Q: What surface does this binder cover on its target, protease synthase and sporulation negative regulatory protein PAI 1 from Micrococcales?

The target is: MSIPDPAVAPSAPSLRVAAPADTDDVAALAARTFALACPPTTTAEAIAEHIRTVLSPARFRAHLADPARRVVVAEVDGQTVGYTMVVAAPPADPDVAGALRLRPEIELSKVYVEAGSHGVGVARPLMAETLRIARELAGESGRDAGAGIWLGVNEHNARAIRFYERSGFRIVGTRSFRLSDAVETDHVMERALVATA

The starting minibinder, 90 residues long, is: MSKAIEELKEKLKALIKEYKKAKSEGDLEALRKIDDSVDELIEEMSEYAEPAAAGSGSDYMSDSDENIMFKLYNAGYKLRNAIREILASN

This is the structural model for those sequences.
Amino acid sequence: MSIPDPAVAPSAPSLRVAAPADTDDVAALAARTFALACPPTTTAEAIAEHIRTVLSPARFRAHLADPARRVVVAEVDGQTVGYTMVVAAPPADPDVAGALRLRPEIELSKVYVEAGSHGVGVARPLMAETLRIARELAGESGRDAGAGIWLGVNEHNARAIRFYERSGFRIVGTRSFRLSDAVETDHVMERALVATA
Amino acid sequence: MSKAIEELKEKLKALIKEYKKAKSEGDLEALRKIDDSVDELIEEMSEYAEPAAAGSGSDYMSDSDENIMFKLYNAGYKLRNAIREILASN
């Protein structure tokens, strides 16, 4: 009598550019992942308001229709478990514009992966595909030889900073948000989208 | 940051300053007025952040401006909650 071994199913993420049909799945994922990325001192009301307005299905539908944006999604076992967004636009913040060295600029505006993506490293494959899509997006401008991708990350988020460094990003500057006596400082990180000599 | 978001930030800074003064003086009536003003400012932030009607061609905030708006929401709600704690325990 033999007992069959259970098949080991590979759970490698599948990666693709989101289409308009993905709107509700991406918006739901954004809502699930946003609170987990917030510092514990963040008010529940601010999180709820941000989800309702900025991370709404209507806003994601607009993002998916915008030719200057790409949303990349990762799926494991039929579940959307991570997403990124890149934006082909010059930075609005002068501190960022002054720090960036590479042109044209692509912003990596969102990187979110759901906790508990079991047995599969989702973040690295998602970042690799995101960088490939960002290069394609920069190429649509016709001036991609020096193209770069940039992000801001809170200076205290050591785990994210390490991940971005391993992904080839380097710190090139800072930006700060000051309100009354409180100051929040982000690193501005940048990498090339086209290999350099 | 956009001019509109800079104006919202300056309004919130002014309310924080008024709050500190009213709190230090124990001025509950001033705190009630500030509470009303914070609610109005939060609504103004929400109206600015609301998605435009689908297909209208309205401009959306930049992604950097979205992050700033979140910080303003958070500071606004922190202020409101602090005021309401004082008023509830007077």
């Amino acid at each position: 009598m033999s007992i069959p071994d259970p098949a080991v199913a590979p759970s490698a993420p599948s990666l693709r550019v989101a289409a308009p049909a993905d709107t509700d799945d991406v918006a739901a994922l954004a809502a699930r992942t946003f609170a987990l990325a917030c510092p514990p001192t963040t008010t529940a009301e601010a999180i709820a308001e941000h989800i309702r307005t900025v991370l709404s299905p209507a806003r994601f539908r607009a993002h998916l229709a915008d030719p200057a944006r790409r949303v990349v999604v990762a799926e494991v076992d039929g579940q959307t478990v991570g997403y990124t967004m890149v934006v082909a636009a010059p930075p609005a913040d002068p501190d960022v514009a002054g720090a960036l060295r590479l042109r044209p600029e692509i912003e990596l505006s969102k990187v979110y992966v759901e906790a508990g993506s079991h047995g599969v490293g989702v973040a690295r494959p998602l970042m690799a595909e995101t960088l490939r899509i960002a290069r394609e997006l920069a190429g649509e401008s016709g001036r991609d030889a020096g193209a770069g991708i940039w992000l801001g990350v809170n200076e205290h988020n050591a785990r994210a900073i390490r991940f971005y460094e391993r992904s080839g990003f380097r710190i090139v500057g800072t930006r700060s948000f000051r309100l009354s006596d409180a100051v929040e400082t982000d690193h501005v990180m940048e990498r090339a989208l086209v290999a350099t000599a | 940051m956009s001019k509109a978001i800079e104006e919202l930030k300056e309004k919130l800074k002014a309310l924080i300053k008024e709050y500190k003064k009213a709190k230090s003086e124990g001025d509950l009536e001033a705190l009630r007025k500030i509470d009303d003003s914070v609610d109005e400012l939060i609504e103004e932030m929400s109206e600015y952040a609301e998605p435009a009607a689908a297909g209208s061609g309205s401009d959306y905030m930049s992604d950097s401006d979205e992050n700033i708006m979140f910080k303003l929401y958070n500071a606004g709600y922190k202020l409101r909650n602090a005021i309401r704690e004082i008023l509830a325990s007077n």

A: The binder's third helix lies across a largely helical target patch around F34, A46 and H50 and reaches a strand bearing F177. Its first helix covers nearby target L179. All structures and outcomes here are computed, with none measured in a laboratory. Each variant is compared with the template, the best design so far.

Q: Binder S64 hydrogen-bonds to target R175. Hypothetically, would S64Y make binding worse or better?

A: Better, by prediction, so this becomes the template. Y64 rests against target R175 and D93 and hydrogen-bonds to D93. The ring probably reaches surface that serine cannot.

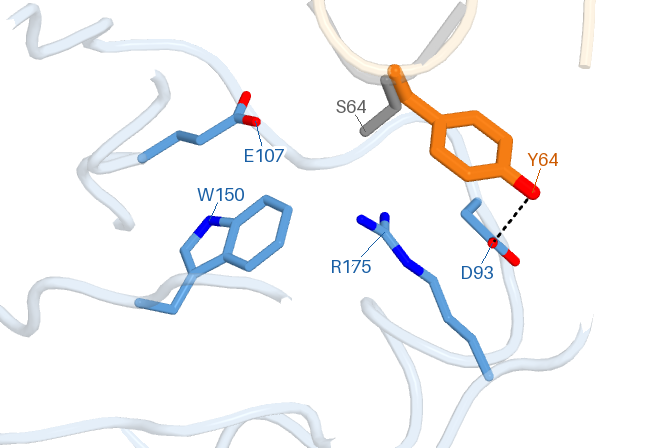
S64Y beside target D93, E107, W150 and R175, with the old side chain gray, the new orange and target residues blue. These views use one predicted model apiece and draw its polar contacts as dashes; the text goes by what most predictions agree on, which may be fewer bonds.

Q: Binder loop residue A53 has no stable contact. Which binds more tightly, A53S or the template?

A: Neither; the predictions look equivalent. S53 also makes no lasting contact, and binder D63 loses its hydrogen bond to target S109 without evident cost.

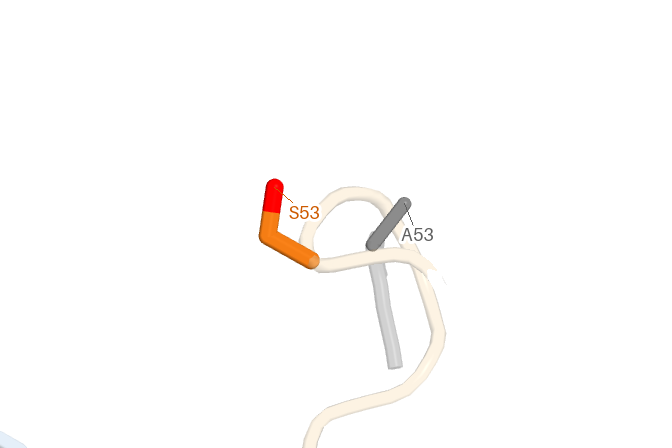
A53S, with no target residue close enough to draw.

Q: Binder K9 touches target F177 and L179 and bonds to R178's backbone, while binder E66 touches target V54 and pairs with R59. Would K9E+E66Q lose grip?

A: Yes, its predicted grip loosens greatly. E9 only grazes the strand, and Q66 keeps V54 but loses the salt bridge. Either charge change could be responsible.

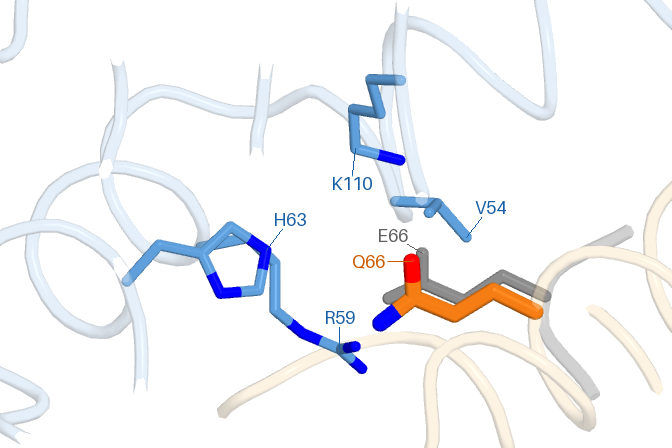
E66Q beside target V54, R59, H63 and K110.

Q: Binder K20, on the first helix, forms a salt bridge with target D181. Would K20H bind worse or better?

A: Neither, as modelled. H20 has no lasting contact, which suggests the bridge is dispensable.

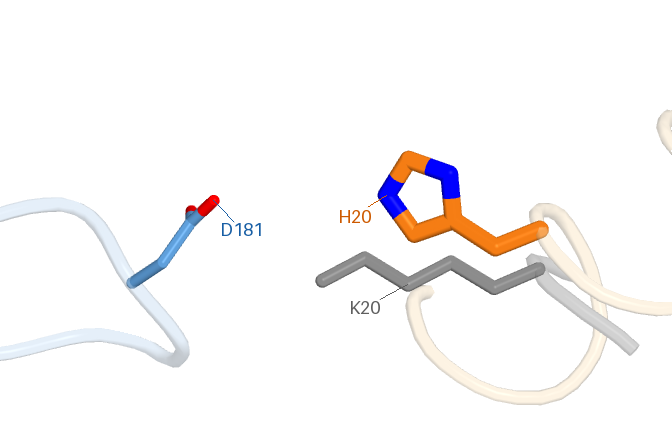
K20H beside target D181.

Q: Binder A49, on the second helix, touches target T53 and bonds to R59 through its backbone. Binder L72 lies against target F177. Which binds more tightly, A49D+L72M or the template?

A: The template, by a wide predicted margin. M72 still meets F177, while D49 hydrogen-bonds to T53 but sits near target E49. Repulsion between the acids is plausible, though neither mutation is isolated.

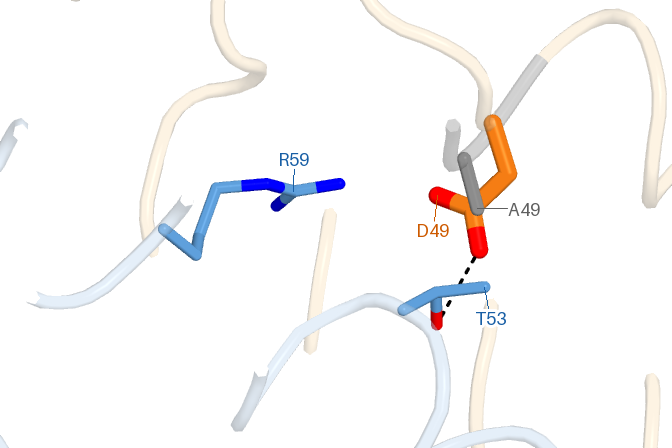
A49D beside target T53 and R59.

Q: Binder I68 touches target F177, and binder Y73 touches target A46 and hydrogen-bonds to E49. Would I68M+Y73R lose grip?

A: No, its expected grip stays about the same. M68 retains F177, and R73 rests against A46 and E49 without the hydrogen bond. Both long side chains seem adequate substitutes.

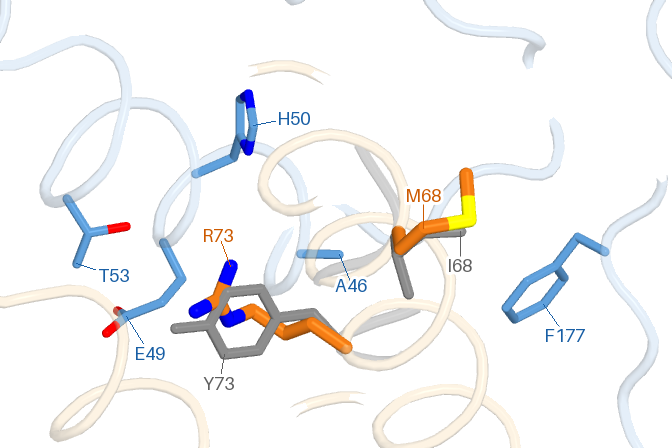
I68M+Y73R beside target A46, E49, H50, T53 and F177.

Q: Binder S46 hydrogen-bonds to target E49. Binder D63 pairs with target R69 and bonds to S109, near E107. Would S46N+D63W make binding worse or better?

A: Far worse, in the prediction. N46 hardly reaches the target. W63 lies against target S109, G152, V153 and D186, but the R69 bridge disappears, as does binder E66's bridge to target R59. The added bulk may not repay those polar losses.

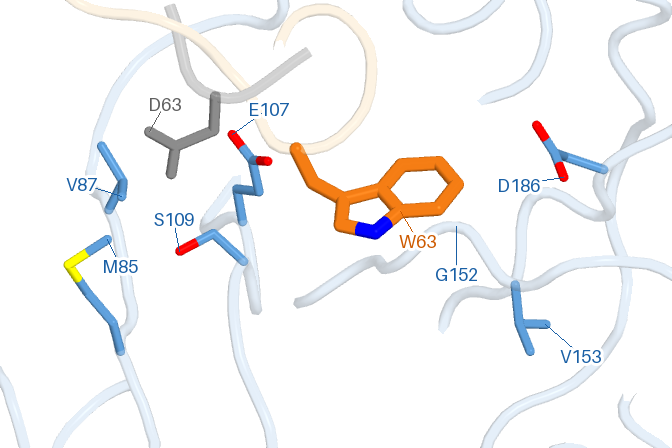
D63W beside target residues including E107, S109, G152, V153 and D186.

Q: Binder F70 nestles among target F34, C38, T42, A46, I47 and H50, a helical turn from binder E66 and its bridge to target R59. Which binds more tightly, E66W+F70W or the template?

A: The template is predicted to, by far. W66 touches R59 but cannot form a salt bridge, and W70 loses I47 while bonding to A46's backbone. Lost charge pairing, poorer fit or both could explain it.

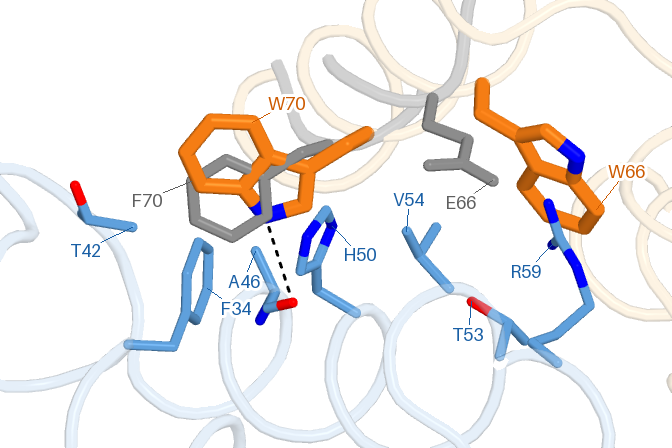
E66W+F70W beside target residues including F34, A46, H50, V54 and R59.

Q: Binder K71 touches target F177 and pairs with E184, while binder Y73 meets target A46 and E49. Would K71R+Y73Q lose grip?

A: No, its predicted grip tightens, and it becomes the template. R71 bridges to both target E184 and D186, despite approaching positive R175, while Q73 only brushes its neighbors. Arginine's broad charged tip suits paired acids, but this variant alone cannot assign credit.

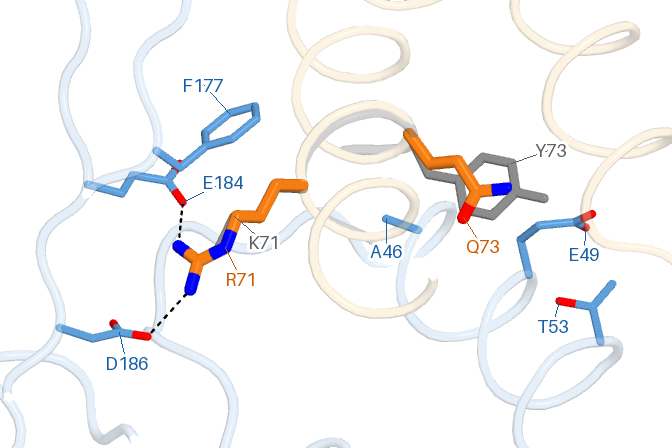
K71R+Y73Q beside target A46, E49, T53, F177, E184 and D186.

Q: Binder R71 now holds those acids, and both it and binder L72 touch target F177. Would R71K+L72W bind worse or better?

A: Far worse, as computed. K71 loses target D186, and W72 meets target L179 instead of F177. Tryptophan may be too bulky for leucine's place.

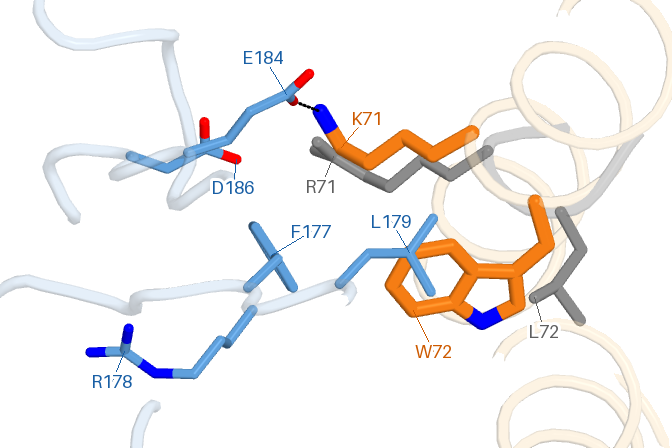
R71K+L72W beside target F177, R178, L179, E184 and D186.

Q: Take R71K alone, replacing the arginine paired with target E184 and D186. Does it or the template bind more tightly?

A: Neither; they are predicted to be about equal, so R71 stays. K71 keeps target F177 and E184, and the D186 bridge seems to matter little. That implicates L72W in the preceding loss and Y73Q in the earlier gain, a benefit the contacts don't explain.

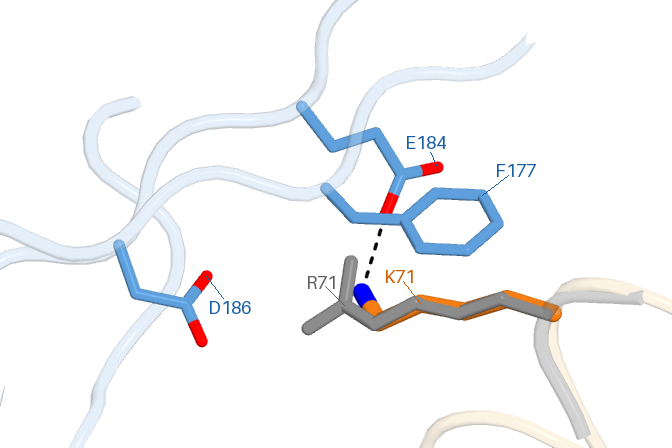
R71K beside target F177, E184 and D186.

Q: Would L72D, replacing the binder leucine against target F177, lose grip?

A: Yes, the modelled grip loosens sharply. D72 leaves F177, the binder shifts, and its K9 and K13 lose their contacts with the target strand. A charged group probably suits this hydrophobic spot poorly.

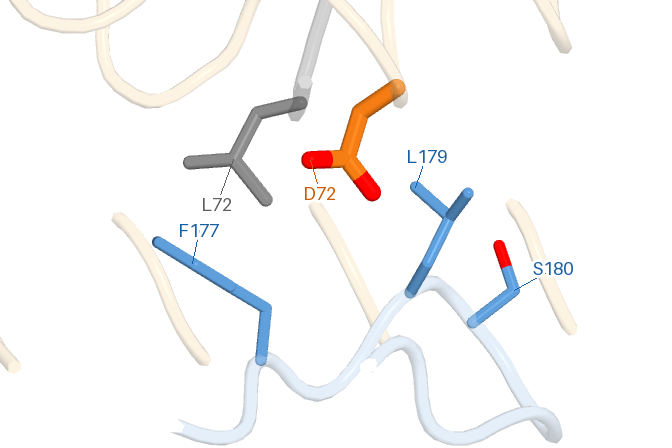
L72D beside target F177, L179 and S180.

Q: Binder loop residue S56 has no regular target partner. Would S56P make binding worse or better?

A: Neither, by prediction. P56 has no partner either, and the loop apparently tolerates proline's stiffness.

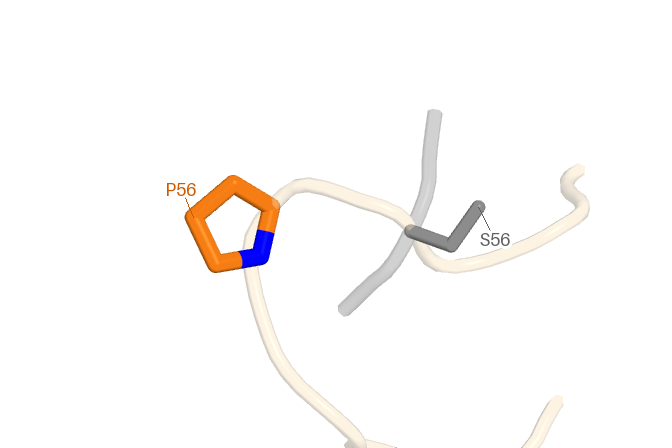
S56P, with the old binder overlaid on the new pose and no target residue near enough to draw.

Q: Binder F70 sits in its pocket, while binder K78 touches target T43 and bonds to T41's backbone. Which binds more tightly, F70Y+K78E or the template?

A: The template does, as modelled. Y70 keeps target F34, A46 and H50 but loses C38, T42 and I47. E78 keeps T43 without the backbone bond. The hydroxyl may disturb the fit, and glutamate cannot donate lysine's hydrogen bond, so either could contribute.

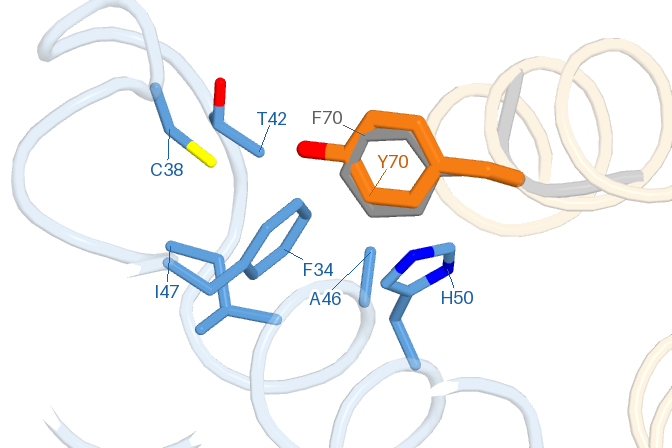
F70Y beside target F34, C38, T42, A46, I47 and H50.

Q: Binder K17, on the first helix, makes no persistent contact. Would K17A lose grip?

A: No, its predicted grip is essentially unchanged. A17 is likewise unengaged, so the charge seems unnecessary for the interface.

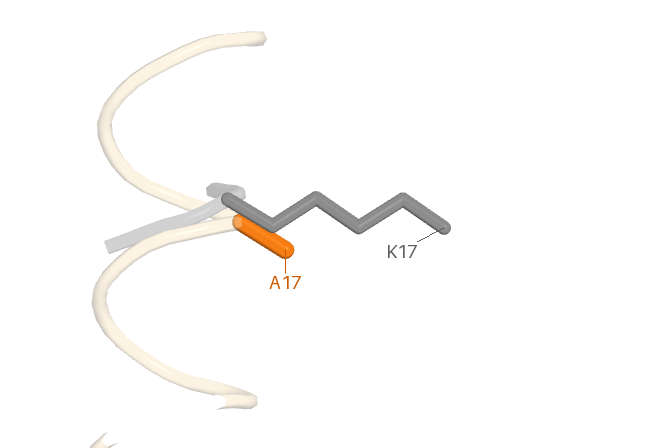
K17A, with no target residue within drawing range.

Q: Binder Y77 lies against target T43, E45 and A46, while binder A53 has no stable partner. Would A53S+Y77F bind worse or better?

A: Neither is expected, and the template stays. F77 keeps the same neighbors and S53 remains free, suggesting that tyrosine's hydroxyl adds little here.

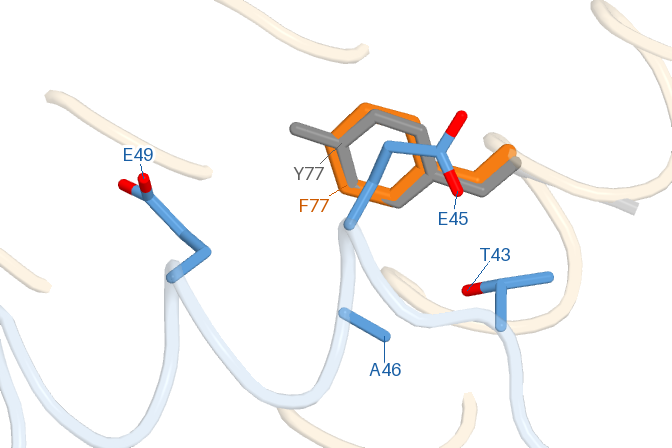
Y77F beside target T43, E45, A46 and E49.

Q: Which design comes out best overall?

A: S64Y+K71R+Y73Q, which has a confidently modelled interface and is predicted to bind far better than the start.

Its sequence is: MSKAIEELKEKLKALIKEYKKAKSEGDLEALRKIDDSVDELIEEMSEYAEPAAAGSGSDYMSDYDENIMFRLQNAGYKLRNAIREILASN

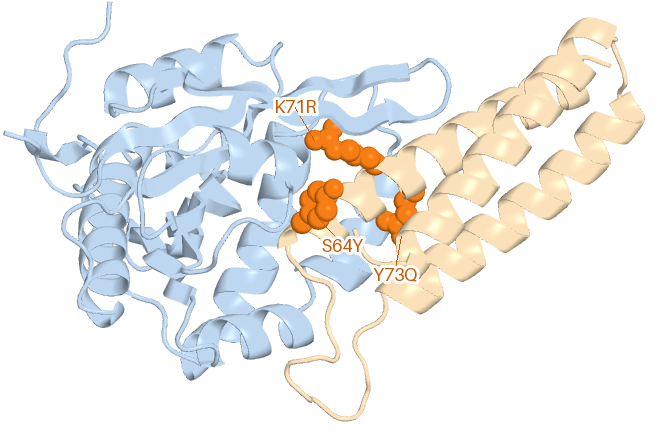
The final complex, with the target pale blue, the binder pale orange and side chains that differ from the start as orange spheres.

Q: What does this target want from a binder?

A: The predictions favor well-fitted hydrophobic side chains: binder F70 in the pocket by target F34 and H50, binder I68 and L72 against target F177, and binder L12 and I16 over target L179. They also favor tyrosine at binder position 64 and apparently glutamine at 73, while accepting lysine or arginine at 71 and tyrosine or phenylalanine at 77.

Around that core, they favor keeping binder K9 and K78 bonded to the target backbone, and binder D63 and E66 paired with target R69 and R59, although the evidence for these and for F70 comes from paired mutations. They argue against aspartate or tryptophan at binder position 72 and, less certainly, against enlarging binder F70 or placing an acid beside target E49.